Client: The target is a DUF4325 domain-containing protein from Nitrosomonadales: MFTYQIKIADSDLASRQAAALLCAQIERRVLAGEKVAIDLSAVFSISESYADELFGVLALRYGLEWLTDHVALHNLKPFVFRAIADAIRQRLSSRSPSTPDIALLAARKALKQRQSRNI

The starting nanobody is: EVQLVESGGGLVRAGGSLRLSCAASLRPFYLLLVLIGWFRQDPGKEREFVAAIDWRDGTTSYPDSVKGRFTISKDNARNAVYLQMNNLKPEDTAVYYCAVISPFTDDPNDVLYWGQGTQVTVSS

A model of the two together, with the target as the first chain:
């Protein structure tokens, strides 16, 4: 399986338009049968709107399991991790009444992927 | 702000046992996403992955060098992670660090938060 590599050059991620373009790119790559790896080593800050438009939207559309299966995030700084996690949480809490089971299922399935990565 | 506080290090003879503790201050939702684990480092060497536990369901992972000798566990009430180290060898001598490992990563060395470290010394 091919993993498409993206290195984010910007230190401050704030444009909803840029987030939406990257979201669409990730969707196209996964549809083509690829995974996506994003290098965030240069990223110092991310706005709530950027995190929502990219990670919140992907979590809402496909669930956390899909996100952990197809998207890897490398070199996260703690603030960037928290913003991404908060965006995911907000969108998962706003899904239909059956949505709470998705978070539990995704956590269980993500573990199987981490075990695979450690081998 | 996240804090990781290690304790339980010390001096022990080869063949002995130690139990390390790590108290983590993390929001409950973040705990559902991450692994918490242990790394160790000898002077002049890179940090080596030792153990990790998925906070939600308790699944564990270890490198071959410590399998069967070390056990990681958690205590939900205390937000604490433990490393039980049995049959210790002189080569286990190192500074041991508690770590929060990034979600969505395929590299356990992709660490978000480090503890301060606790010394473990195994005498022959």
């Amino acid at each position: 399986m091919f993993t498409y590599q993206i290195k984010i050059a910007d230190s401050d991620l704030a444009s909803r338009q840029a987030a939406a373009l990257l979201c669409a790119q990730i969707e196209r790559r996964v549809l083509a049968g690829e995974k996506v790896a994003i290098d965030l080593s240069a990223v110092f800050s991310i706005s709530e709107s950027y995190a929502d438009e990219l990670f919140g939207v992907l979590a809402l559309r496909y669930g956390l399991e899909w996100l952990t299966d197809h998207v890897a995030l490398h070199n996260l700084k703690p603030f960037v991790f928290r913003a991404i996690a908060d965006a995911i949480r907000q969108r998962l809490s706003s899904r239909s009444p059956s949505t709470p089971d998705i978070a539990l299922l995704a956590a269980r399935k993500a573990l199987k992927q981490r075990q695979s990565r450690n081998i | 702000e996240v804090q990781l506080v290690e304790s339980g290090g010390g001096l022990v003879r080869a063949g002995g046992s130690l139990r390390l503790s790590c108290a983590a201050s993390l929001r409950p939702f973040y705990l559902l996403l991450v692994l918490i684990g242990w790394f160790r480092q000898d002077p002049g060497k890179e940090r080596e992955f030792v153990a990790a536990i998925d906070w939600r369901d308790g699944t564990t992972s270890y490198p071959d060098s410590v399998k069967g000798r070390f056990t990681i566990s958690k205590d939900n009430a205390r937000n604490a992670v433990y490393l039980q180290m049995n049959n210790l060898k002189p080569e286990d001598t190192a500074v041991y660090y508690c770590a929060v490992i990034s979600p969505f990563t395929d590299d356990p060395n992709d660490v978000l938060y480090w503890g301060q470290g606790t010394q473990v010394t195994v005498s022959s």

Consultant: Every structure and effect on binding here is a computed prediction, not a measurement.

Client: What does Y to R at position 30 do, numbering the nanobody sequentially? This CDR1 tyrosine touches target F81, R82 and A85 and hydrogen-bonds to D86.

Consultant: It is predicted to stabilize the complex and becomes the template for further substitutions. R30 forms a salt bridge with D86, but the pose also shifts, so charge may not be the whole reason.

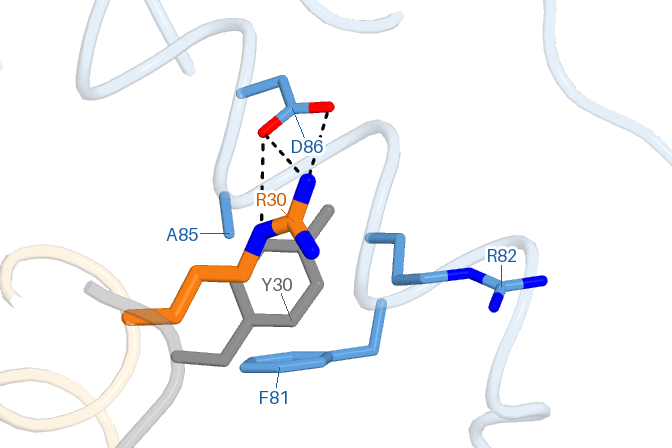
Y to R at position 30 beside target F81, R82, A85 and D86, with the old side chain gray, the new orange and the target blue. Dashes in these pictures mark polar contacts in a single prediction; the description keeps to bonds found in a majority of the models.

Client: And L to D at position 112, in CDR3? The leucine rests against target L76 and F81.

Consultant: The modelled interface deteriorates sharply, with no reliable placement for the nanobody. Burying a charge against these hydrophobic residues is probably costly.

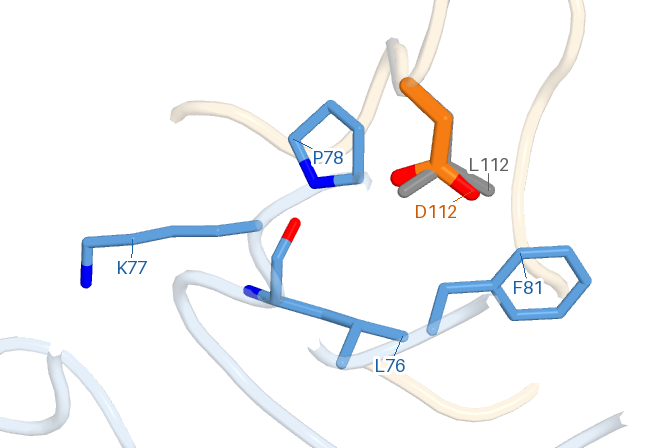
L to D at position 112, near target L76 and F81.

Client: What about F to L at position 104? This CDR3 residue contacts target L67, T68 and L73, and hydrogen-bonds to L73 backbone to backbone.

Consultant: It is predicted to destabilize the complex greatly, leaving the pose uncertain. Leucine is hydrophobic too, but may be too small to replace the ring.

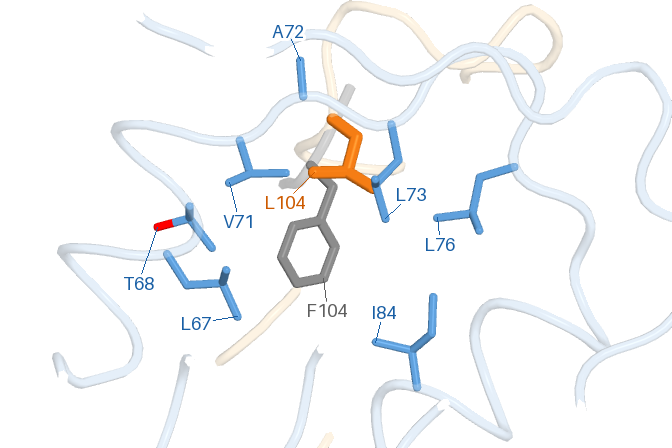
F to L at position 104, near target L67, T68 and L73.

Client: How does D to Q at position 106 fare? The CDR3 aspartate hydrogen-bonds to target H74.

Consultant: The modelled interface deteriorates badly, and no dependable pose emerges. Glutamine can also hydrogen-bond, so aspartate's charge or shortness may matter.

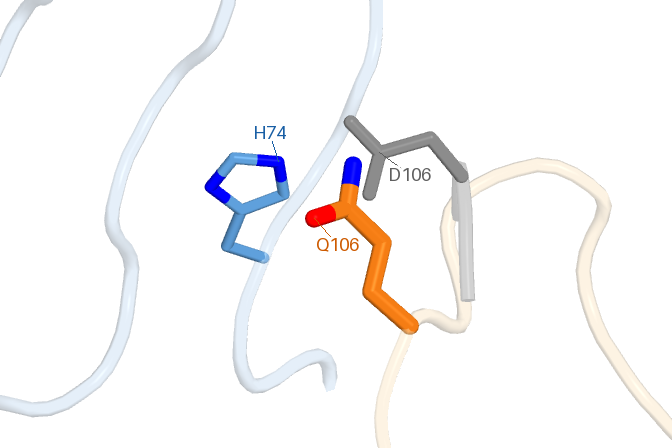
D to Q at position 106, near target H74.

Client: And F to L at position 29? That CDR1 ring lies against target A85, I88 and R89.

Consultant: This mutant is predicted to destabilize the complex severely and has no trustworthy pose. A broad ring probably covers this stretch of helix better.

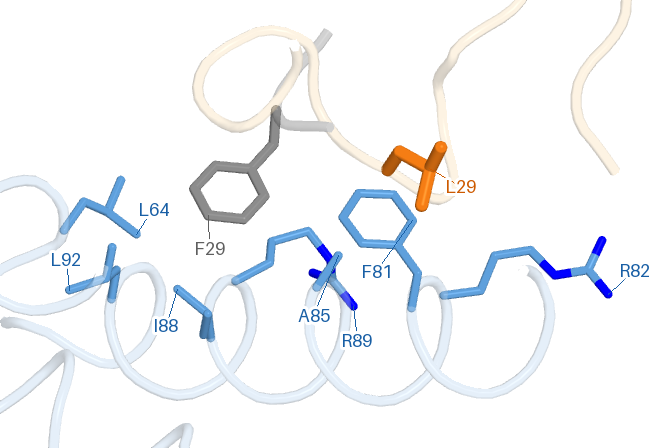
F to L at position 29, near target A85, I88 and R89.

Client: What about D to R at position 57, in CDR2? The aspartate makes no consistent target contact.

Consultant: The modelled interface improves greatly, making this the template. In a shifted pose, R57 forms salt bridges with target E65 and D69, and binder R56 pairs with E65. A positive charge likely suits this acidic patch far better than a negative one.

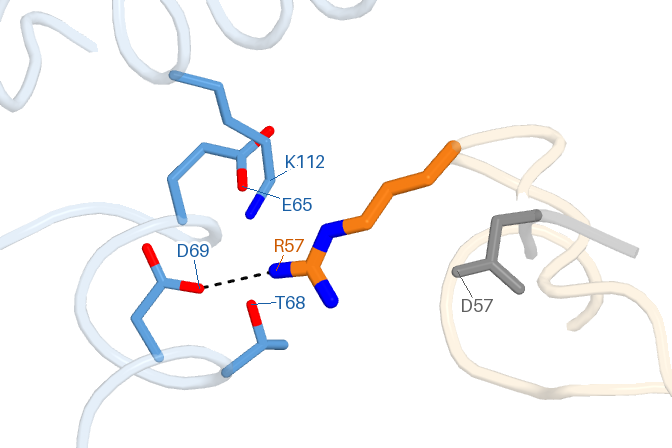
D to R at position 57, near target E65, T68 and D69.

Client: And R to H at position 30? The arginine now touches target F81 and R82 and pairs with D86.

Consultant: The prediction is essentially unchanged, so the template keeps R30. Histidine retains those neighbors, adds A85 and hydrogen-bonds to D86, suggesting the salt bridge is dispensable.

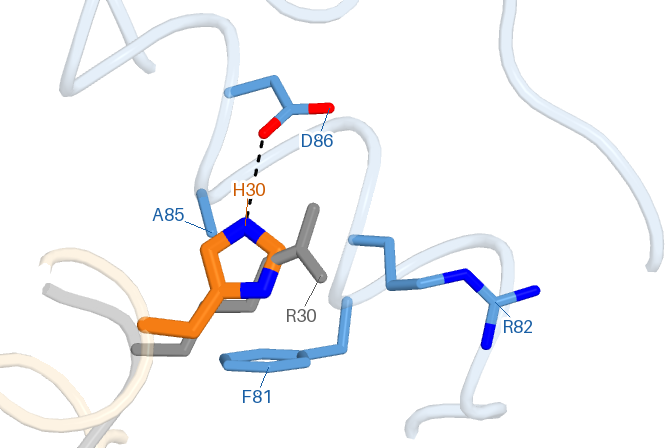
R to H at position 30, near target F81, R82 and D86.

Client: What does D to E at position 110 do? This CDR3 aspartate touches target H74 and hydrogen-bonds to the N75 backbone.

Consultant: It is predicted to stabilize the complex and joins the template. E110 keeps both contacts and takes over a hydrogen bond to H74 from binder D106, probably through its longer reach.

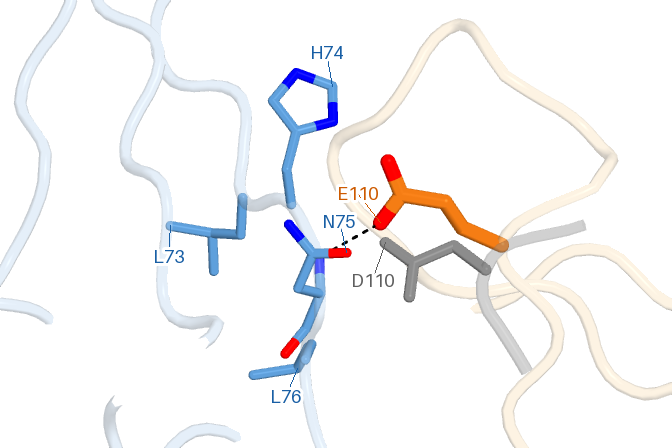
D to E at position 110, near target H74 and N75.

Client: And D to R at position 106, where the aspartate now has no stable target partner?

Consultant: The modelled interface deteriorates. R106 hydrogen-bonds to the target's T68 backbone, while binder P103 loses target F81. Since glutamine also fares poorly, aspartate may help shape the loop.

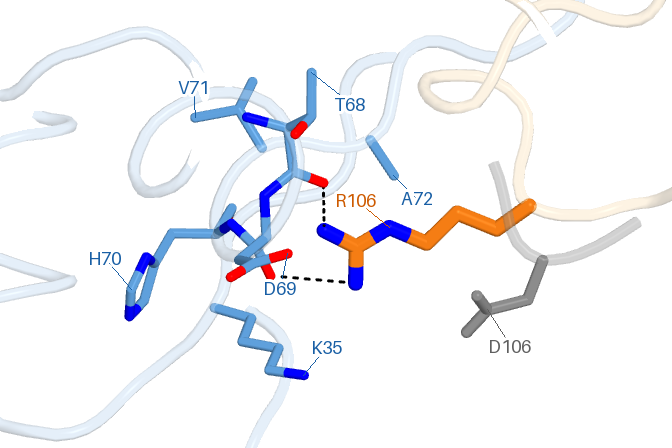
D to R at position 106, near target T68 and D69.

Client: How about L to N at position 33? This CDR1 leucine contacts target L64, F81 and A85.

Consultant: It is predicted to destabilize the complex. The pose shifts, and N33 only grazes target L64, E65 and T68. A polar amide likely suits the hydrophobic patch poorly.

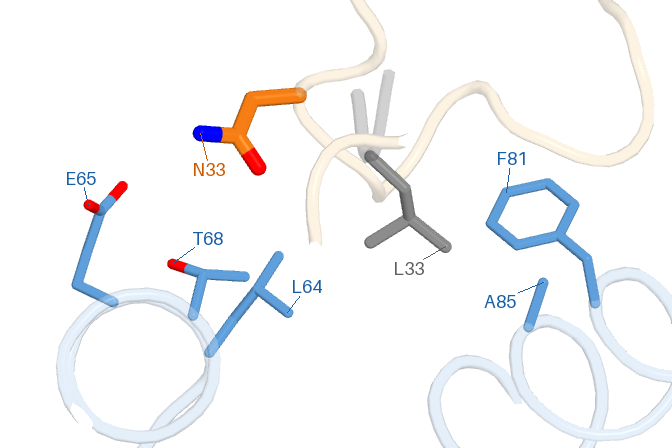
L to N at position 33, near target L64, F81 and A85.

Client: And L to W at position 33, against those same residues?

Consultant: The modelled interface deteriorates steeply, and the placement becomes unreliable. Tryptophan is probably too bulky, so size seems to matter alongside hydrophobicity.

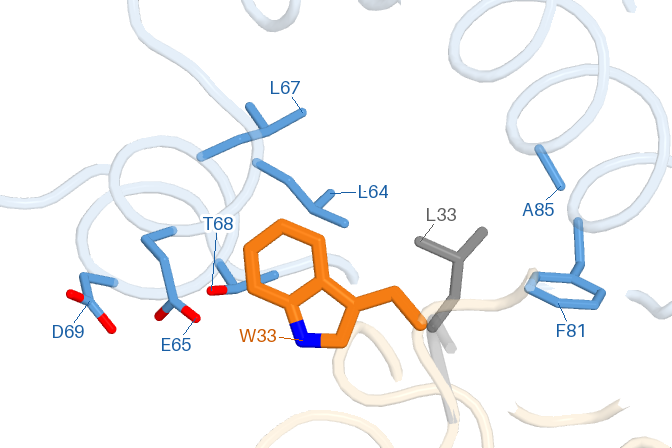
L to W at position 33, near target L64, F81 and A85.

Client: What about R to E at position 56? This CDR2 arginine touches target L64, pairs with E65 and hydrogen-bonds to T68.

Consultant: It is predicted to destabilize the complex greatly. The nanobody adopts a different pose, where E56 has no lasting contact. The acidic patch presumably repels it.

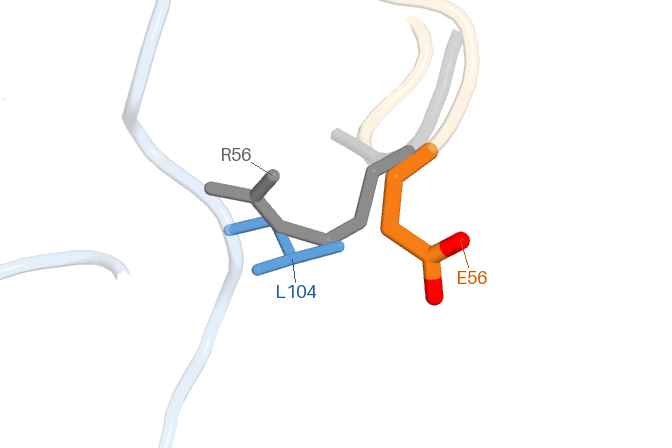
R to E at position 56, with target L104.

Client: And E to Y at position 110? The glutamate hydrogen-bonds to target H74 and the N75 backbone.

Consultant: The modelled interface deteriorates heavily, with no convincing pose. A bulky, neutral ring probably cannot reproduce the carboxylate's bonds.

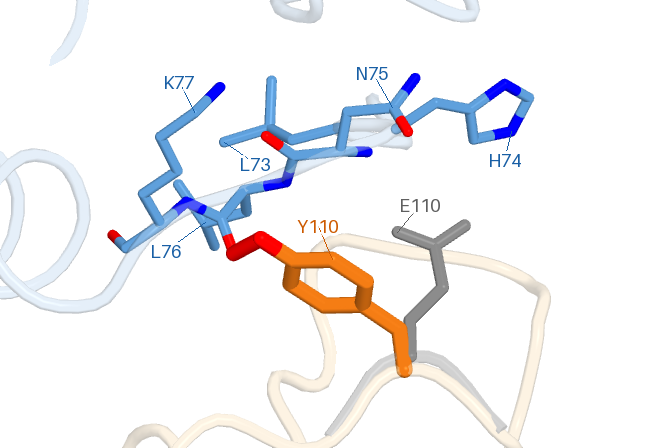
E to Y at position 110, near target H74 and N75.

Client: What does R to P at position 30 do? The arginine pairs with target D86 and touches F81 and the similarly charged R82.

Consultant: Predicted stability stays about level, and R30 remains. The pose shifts, putting P30 against target R89 and binder F29 against F81 and R82. This rearrangement may offset the lost salt bridge.

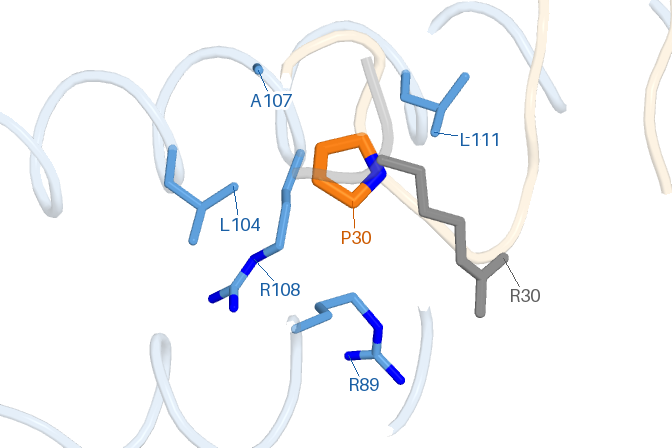
R to P at position 30, with target R89, L104 and R108.

Client: And L to K at position 35, in CDR1? The leucine has no regular contact with the target.

Consultant: The modelled interface improves, and the template takes K35. The lysine has no regular contact either, so contacts do not explain the gain.

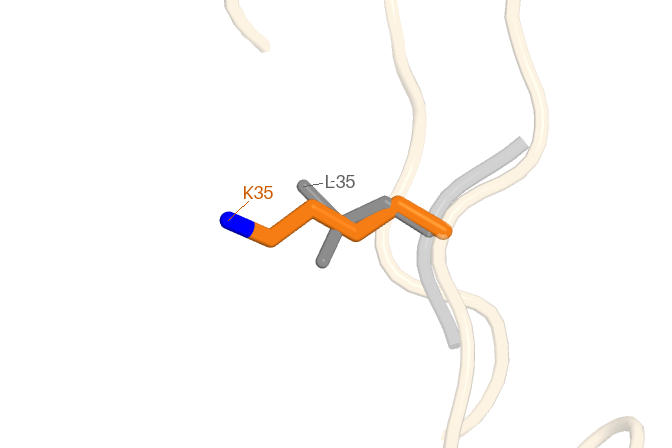
L to K at position 35, with no target residue close enough to draw.

Client: How about P to A at position 103? This CDR3 proline lies against target L76 and F81.

Consultant: It is predicted to stabilize the complex and is carried forward. A103 merely brushes target T68, so contacts offer no explanation. Removing proline may relax the loop.

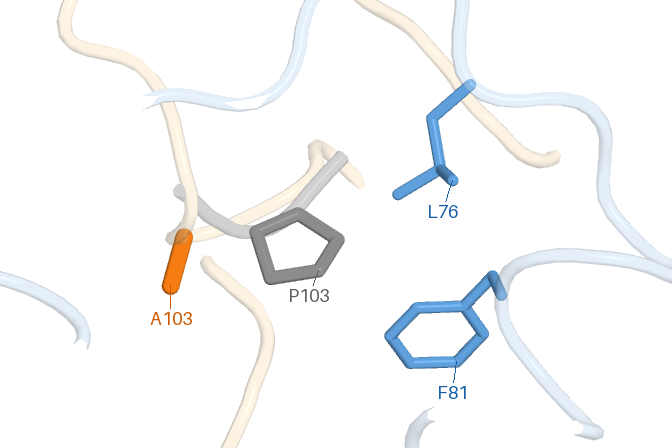
P to A at position 103, near target L76 and F81.

Client: And S to L at position 102? This CDR3 serine only skims target L76.

Consultant: The modelled interface deteriorates, so S102 stays. Leucine reaches target L73, L76 and F81, but may crowd the neighboring binder residues.

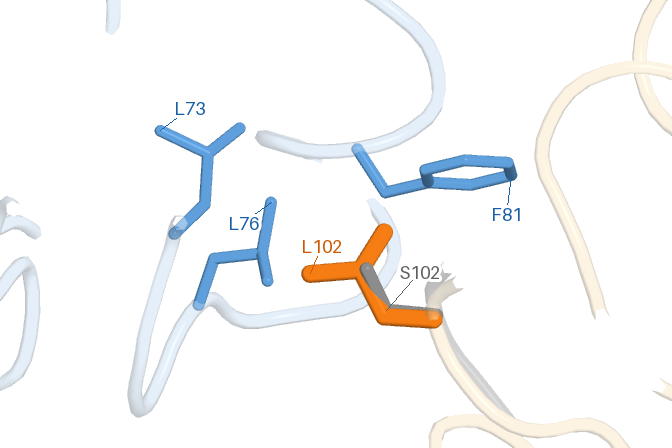
S to L at position 102, near target L73, L76 and F81.

Client: Which design comes out best?

Consultant: The one carrying R30, K35, R57, A103 and E110. Its modelled interface is confidently placed and far better than the starting one: EVQLVESGGGLVRAGGSLRLSCAASLRPFRLLLVKIGWFRQDPGKEREFVAAIDWRRGTTSYPDSVKGRFTISKDNARNAVYLQMNNLKPEDTAVYYCAVISAFTDDPNEVLYWGQGTQVTVSS

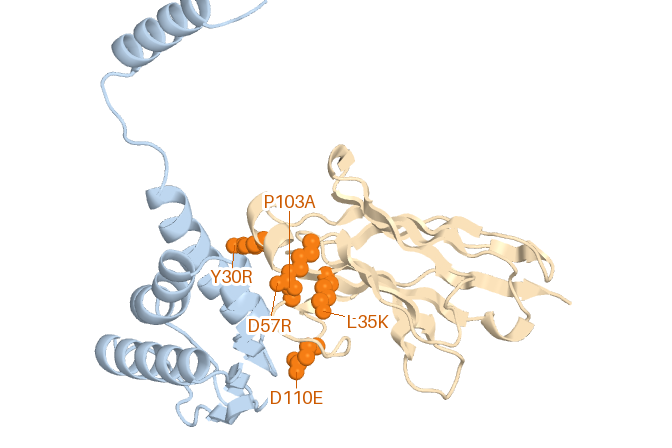
The final complex, with the target pale blue, the binder pale orange and substituted side chains as orange spheres.

Client: So what does this target want from a binder?

Consultant: The predictions favor well-fitted hydrophobic side chains: F29 against target I88, R89 and L92, L33 against F81 and A85, F104 against L67, T68 and L73, and L112 against L76 and F81. They also favor arginines at binder positions 56 and 57, facing the acidic E65 and D69 patch, and glutamate at 110 for H74 and the N75 backbone. Binder position 30 accepts arginine, histidine or proline, 106 prefers aspartate, and K35 and A103 help for unclear reasons.

They disfavor shrinking either phenylalanine to leucine, polar or charged groups at 33 and 112, acids at 56 and 57, and extra bulk at 33, 102 and 110.